Refining a minibinder against CheW

The starting design is a helical minibinder of 67 residues, modelled with its second and third helices against the chemotaxis protein CheW from a Leptospiraceae bacterium.

Target sequence: MREIAEETTPSESIAEETQFLSFLISNEVFGVDLLRVHEILRLVYVTRIPNVDESIIGVVNLRGEIIPVVDLKKKFEQGFTSITPTARFIVTEIGTKRVGILVEEVRQVIKIRKDSISEITDSLSSNFNNLVGHVGRNEGRLVLLIELSKIIQLEE

Starting binder sequence: DDELLKEFEEMIDEMREAGDDELANRAQRIKESFEDFLEEGDDDEEFRGIYKALGQLLVERFRRRHQ

Modelled complex:
Amino acid sequence: MREIAEETTPSESIAEETQFLSFLISNEVFGVDLLRVHEILRLVYVTRIPNVDESIIGVVNLRGEIIPVVDLKKKFEQGFTSITPTARFIVTEIGTKRVGILVEEVRQVIKIRKDSISEITDSLSSNFNNLVGHVGRNEGRLVLLIELSKIIQLEE
Amino acid sequence: DDELLKEFEEMIDEMREAGDDELANRAQRIKESFEDFLEEGDDDEEFRGIYKALGQLLVERFRRRHQ
């Protein structure tokens, strides 16, 4: 709680650790802030939208709500995600917008301590079209942390 | 009779009773997503773990709002 109570309550696990949903693209492990995740979908029919950036593969109808879907691998300029049984949409929310992110495989929820998260180097960030802002470590393994706000801000 | 579905139902009821329709709607969508996996036969421990973590996170957020 940051409105009235300051961070004088150091025992709050959320204040010291952040939970991420881990997923795979091109054999790299990525994470997205679990607080931003609304649901995970199997691949469903995607309705194409003409005249948009290639990484926006279309929209899905989720219980009457129309949600745009972005191919994250294509956003990295690494080609399109192959349609396989492990591919998933991760439905995320940024502000009032909901966006589905197509990934090659969803892994597990991981916890990363704040003191093991660091800013990504410029050279490493450029490998992912600057959509990764931080790097974290979970049990000695590197996790590339997605900046969801940049996915929306790259709309043309 | 699914234990995780019952957990979602209970948290949704509590959230609506407290008037927190934002969290209740979010929990409802997560529950429905989980039901779709169950109906399609994709019930495995990895996805159960993800949905359990999502539920726990919403409960923690609810408690912080209504403490």

The binder's helix 2 runs along target residues 38 to 42 and brings acidic side chains to the target's Arg42 and Arg63. Helix 3 covers a nonpolar target patch formed by Leu21, Leu34, Leu35, Val37, Ile40 and Val109. All structures and outcomes here are computed, and none has been confirmed by experiment.

1. What happens with Arg26→Leu and Ile50→Leu? The binder's Arg26 hydrogen-bonds to the target backbone at Leu35 and Val37 and rests against His38, while Ile50 meets the target's Leu21, Ile40 and Val109. Predicted binding is far weaker. The binder cannot be placed reliably, so the contacts do not reveal which substitution is responsible.

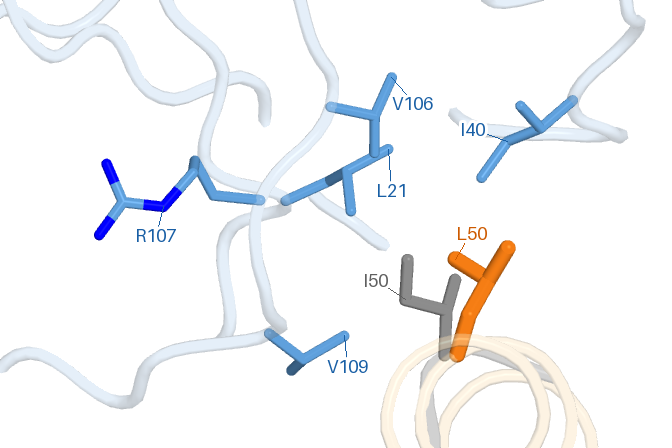
Ile50→Leu is overlaid on the earlier pose near target Leu21, Ile40 and Val109, with the old side chain gray, the new one orange and target residues blue. Throughout, dashed lines are the polar contacts of just the one model drawn; the description keeps to bonds found in a majority of the models.

2. How does the starting design respond to Leu54→Met and Arg61→Thr in helix 3? Leu54 lies against the target's Leu34 and Val37, and Arg61 grazes its Leu35. The pair is predicted to be harmless, with binding about unchanged, and is not kept. Met54 retains the same partners, suggesting that another long nonpolar side chain fits here.

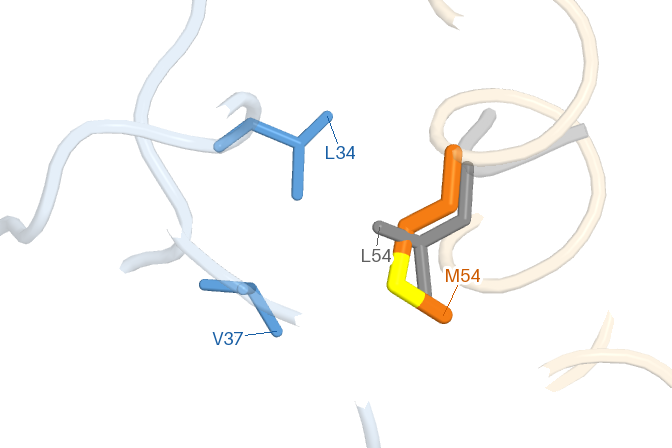
Leu54→Met is shown beside target Leu34 and Val37.

3. What do Gln28→Thr and Ile30→Leu do in helix 2? Gln28 has no consistent target contact, and Ile30 only brushes the target's His38. This design is predicted to bind far more tightly and becomes the running best. The new residues touch the target no more than the old ones, but the binder's Ser33 gains a hydrogen bond to target Glu39, and Arg26 loses its bonds to target Leu35 and Val37. The helix may settle differently, though the contacts leave the size of the gain unexplained.

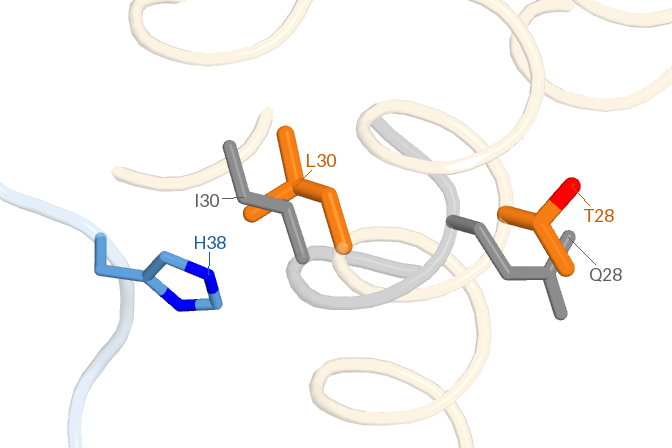
Ile30→Leu and Gln28→Thr are shown with target His38.

4. With Thr28 and Leu30 carried forward, what follows from Leu30→Phe and Glu40→Ile? Leu30 skims the target's His38, and Glu40 forms a salt bridge with its Arg42. The pair is predicted to be very harmful. Neither new residue holds a steady target contact, and the binder's Leu54 loses touch with target Val37. A bulky ring or a branched side chain may shift how the helices sit.

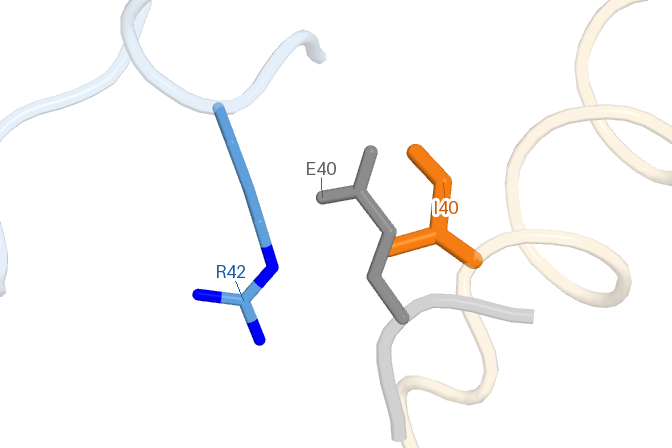
Glu40→Ile is shown beside target Arg42.

5. How do Arg26→Gln and Arg29→Gln fare? In the running best, Arg26 rests against the target's His38 and hydrogen-bonds to its backbone, while Arg29 lightly touches target His38 and Arg63. This design is predicted to bind far worse, and its placement is uncertain. Glutamine is shorter than arginine and uncharged, so reach or charge may matter at either position.

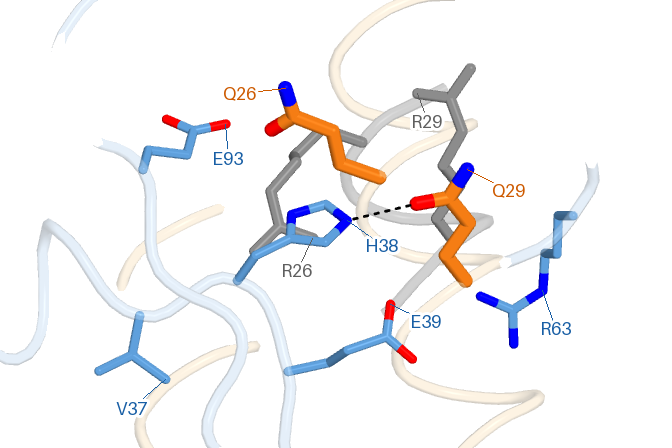
Arg26→Gln and Arg29→Gln are shown near target His38, Arg63 and Glu93.

6. What comes of Phe37→Leu together with Ala53→Tyr? Phe37, in helix 2, lies across the target's Ile40, Leu41 and Arg42, and Ala53, in helix 3, touches its Val109. Predicted binding is weaker. Tyr53 reaches target Gln19, Leu34, Val109 and Lys111, but Leu37 makes only glancing contact. The added contacts may fail to repay the loss of the phenylalanine ring.

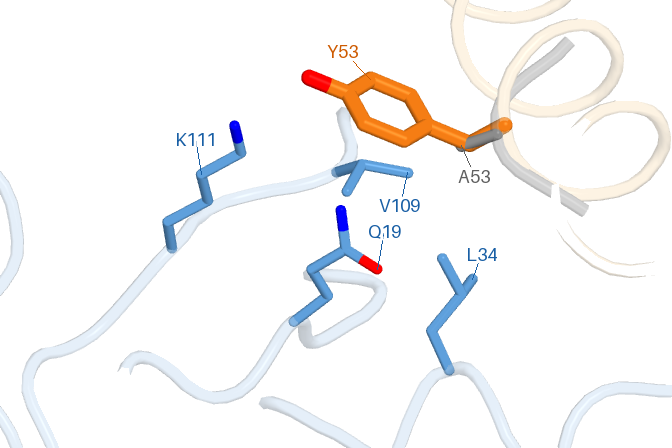
Ala53→Tyr is shown among target Gln19, Leu34, Val109 and Lys111.

7. What if Arg26→Leu is paired with Glu32→Gln? Arg26 contacts the target's His38, and Glu32, further along helix 2, forms a salt bridge with its Arg63. The substitutions are predicted to diminish binding greatly. Leu26 just reaches target Arg98, and Gln32 scarcely meets Arg63. Both positions give up polar interactions, and either loss could contribute.

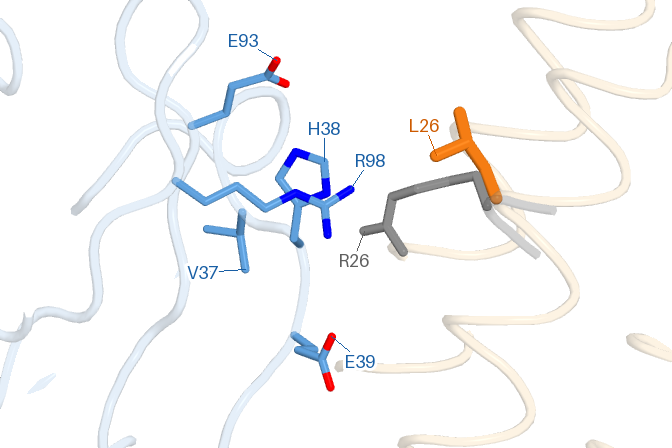
Arg26→Leu is shown near target His38, Glu93 and Arg98.

8. How does Arg26→Ile work with Ile50→Glu? The arginine bonds to the target backbone at His38, and Ile50 sits among target Leu21, Ile40 and Val109. This design is predicted to bind far more weakly, and no dependable arrangement emerges. Burying a charge in a nonpolar patch is probably costly, although the change at 26 may share the blame.

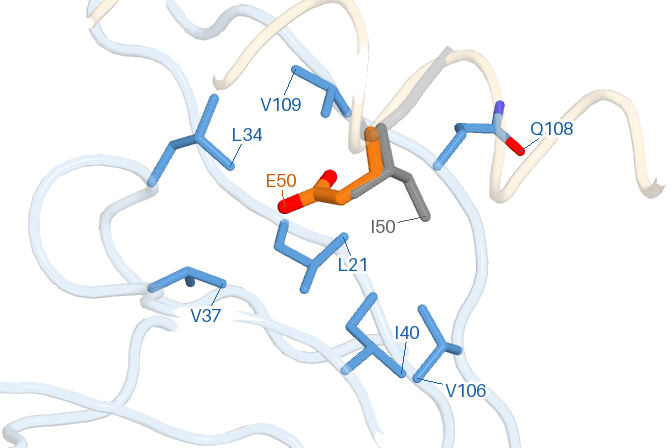
Ile50→Glu is overlaid on the earlier pose near target Leu21, Ile40 and Val109.

9. What is the effect of Phe37→Ile and Glu40→Arg? Phe37 covers target residues 40 to 42, and Glu40 pairs with the target's Arg42. Predicted binding is much weaker, with the binder's position unresolved. Plausibly, the new arginine repels Arg42, or isoleucine cannot cover the surface that the ring does.

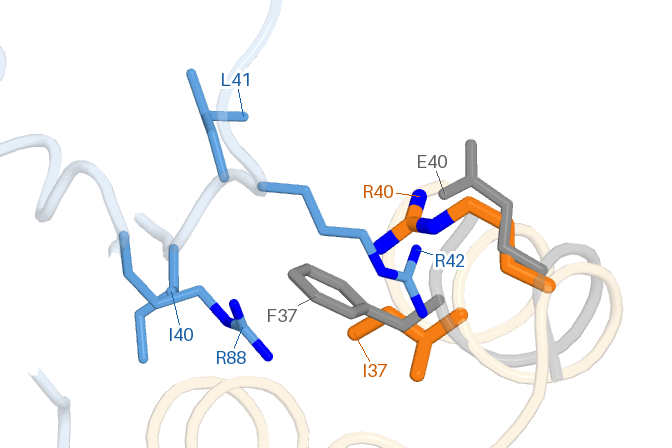
Phe37→Ile and Glu40→Arg are overlaid on the earlier pose beside target Ile40, Leu41, Arg42 and Arg88.

10. Where do Ser33→Thr and Phe37→Met lead? Ser33 hydrogen-bonds to the target's Glu39, and Phe37, one turn along, lies against its Ile40, Leu41 and Arg42. The pair is predicted to be strongly harmful and yields no trustworthy placement. Threonine's extra methyl group might crowd the site, and flexible methionine may be a poor replacement for a flat ring.

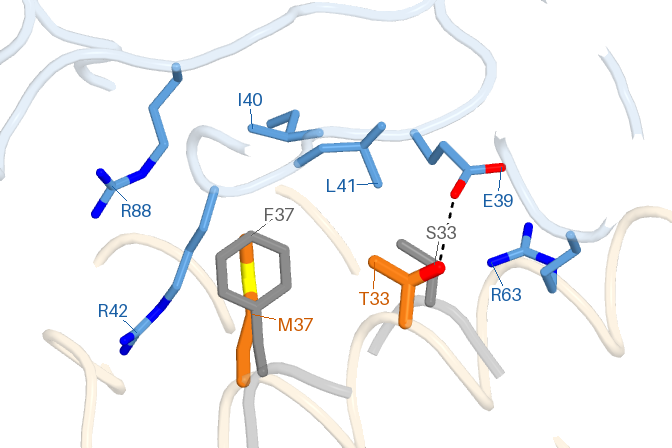
Ser33→Thr and Phe37→Met are shown near target Glu39, Ile40, Leu41 and Arg42.

11. What about Glu40→Ala with Phe47→Leu? Glu40 has its salt bridge to the target's Arg42, and Phe47, in helix 3, leans on target Ile40. The pair is predicted to boost binding, and this design becomes the running best. Ala40 still touches Arg42, Leu47 only grazes Ile40, and the binder's Phe37 gains contact with target Arg88. The salt bridge seems dispensable, and smaller neighbours may let Phe37 settle better, but neither substitution can be credited alone.

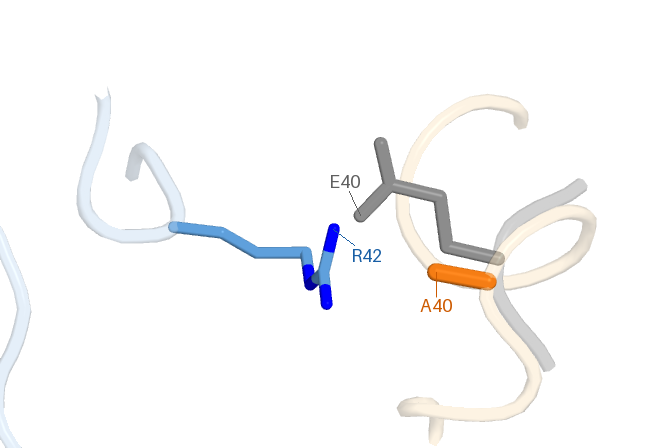
Glu40→Ala is shown beside target Arg42.

12. With Ala40 and Leu47 also carried forward, how do Glu46→Arg and Leu54→Ile perform? Glu46, in helix 3, forms a salt bridge with the target's Arg107 while lying near its like-charged Glu105. Leu54 meets target Leu34 and Val37. This design is predicted to bind much worse and cannot be positioned with confidence. Repulsion from Arg107 is one possible cause, and isoleucine's different branching is another.

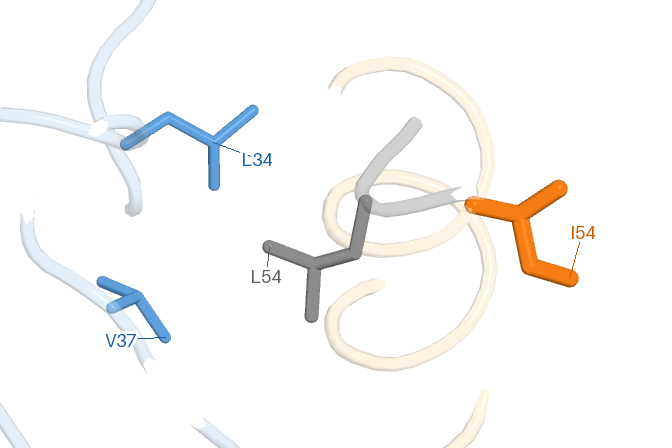
Leu54→Ile is overlaid on the earlier pose beside target Leu34 and Val37.

13. What happens with Ala53→Glu and Leu54→Ala? Ala53 touches the target's Val109, and Leu54 its Leu34 and Val37. Predicted binding is far weaker. The binder adopts a different pose, in which Glu53 has no steady partner and Ala54 brushes target Leu142. Adding charge while removing bulk probably spoils the nonpolar face of helix 3.

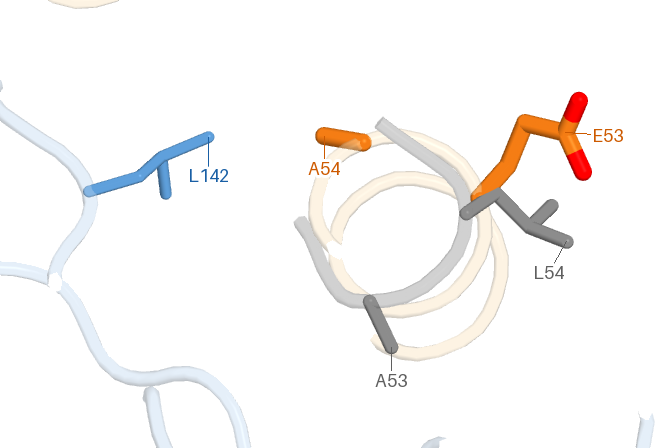
Ala53→Glu and Leu54→Ala are shown with target Leu142, with the old binder overlaid on the new pose.

14. How does Glu46→Arg combine with Tyr51→Phe? Glu46 pairs with the target's Arg107, and Tyr51 hydrogen-bonds to the target backbone at Ile40. The substitutions are predicted to diminish binding sharply, leaving the pose in doubt. Charge reversal at 46 is again a suspect, but phenylalanine also lacks tyrosine's hydrogen-bonding hydroxyl.

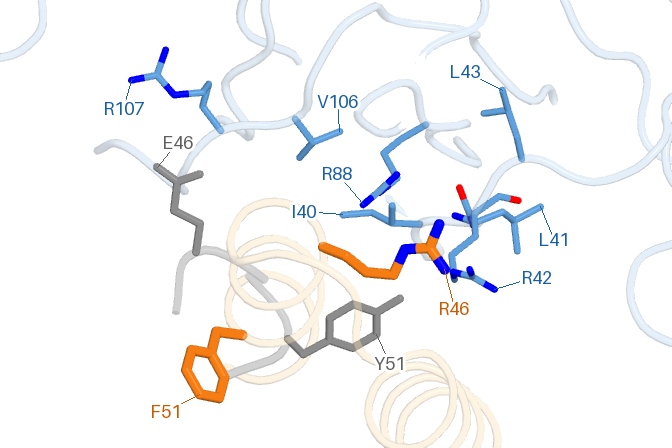
Glu46→Arg and Tyr51→Phe are overlaid on the earlier pose near target Ile40, Arg42 and Arg107.

15. What do Glu45→Pro and Ile50→Ala bring to helix 3? Glu45 has no lasting target contact, while Ile50 sits among the target's Leu21, Ile40 and Val109. This design is predicted to bind more weakly. Pro45 also stays clear of the target, Ala50 hardly reaches the patch, and the binder's Asp42 loses its close fit against target Arg42. Alanine probably underfills the site, though proline could also disturb the helix.

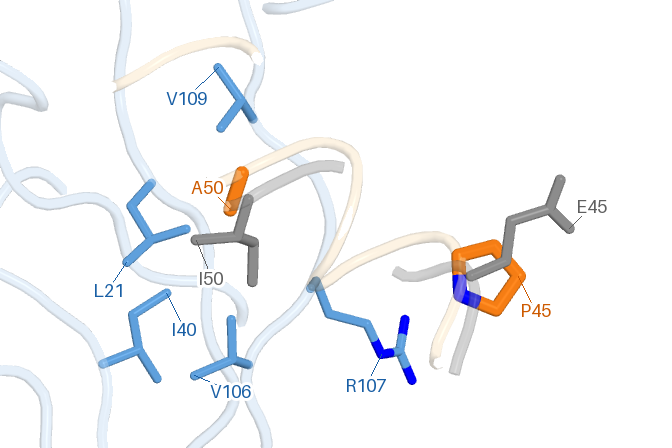
Glu45→Pro and Ile50→Ala are shown with target Leu21, Ile40 and Val109.

16. What results from Ser33→His and Phe37→Gln? Ser33 bonds to the target's Glu39, and Phe37 spans its Ile40, Leu41, Arg42 and Arg88. The pair is predicted to be very harmful, and no reliable pose is found. Histidine may be too large for serine's place, and glutamine too polar for the ring's.

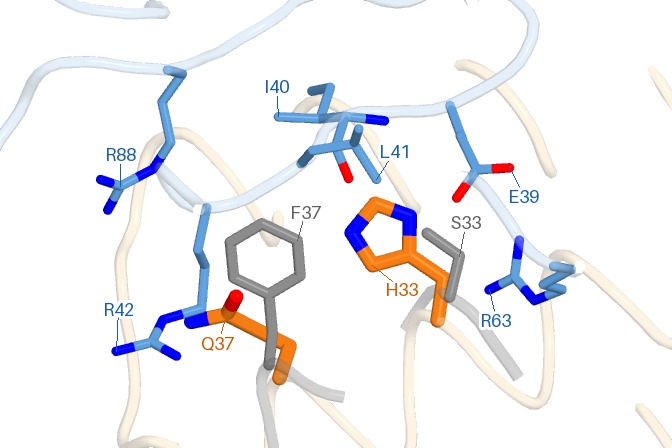
Ser33→His and Phe37→Gln are overlaid on the earlier pose near target Glu39, Ile40, Arg42 and Arg88.

The best overall is design 11, which carries Gln28→Thr, Ile30→Leu, Glu40→Ala and Phe47→Leu. It is predicted to bind far better than the starting design, through a confidently modelled interface.

Final binder sequence: DDELLKEFEEMIDEMREAGDDELANRATRLKESFEDFLEAGDDDEELRGIYKALGQLLVERFRRRHQ

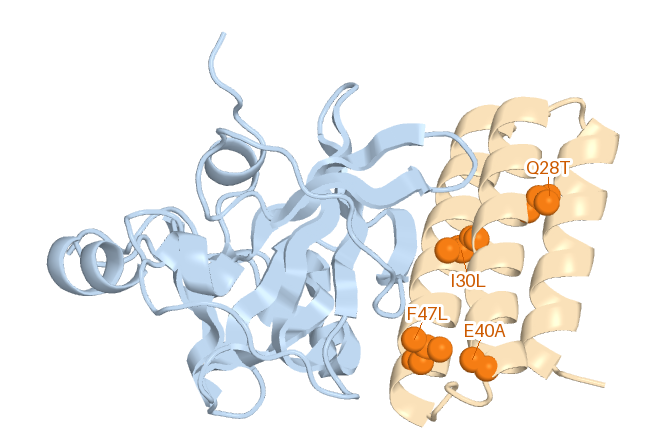
The whole final complex is shown with the target pale blue, the binder pale orange and side chains that differ from the start as orange spheres.

The predictions favor a nonpolar face on the binder's helix 3: Ile50 against target Leu21, Ile40 and Val109, a small Ala53 against Val109, leucine or methionine at 54 against Leu34 and Val37, and Leu57 against Leu34 and Leu35. Beside that face, they favor an acidic Glu46 near target Arg107 and a Tyr51 able to bond to the target backbone.

On helix 2, they favor a small, polar Ser33 at target Glu39 and an aromatic Phe37 across target Ile40, Leu41, Arg42 and Arg88. In the final model, the binder's Arg26 pairs with target Glu93, Asp36 with target Arg63, and the loop residue Asp42 with target Arg42 and Arg88. The binder's Thr28 with Leu30, and Ala40 with Leu47, are predicted to be helpful as pairs.

The predictions disfavor designs that replace the binder's Arg26 or Phe37, enlarge Ser33, put positive charge at 40 or 46, shrink 50 or 54 to alanine, or bring an acid to 50 or 53. Because every design changes two positions at once, each preference for a single position remains an inference.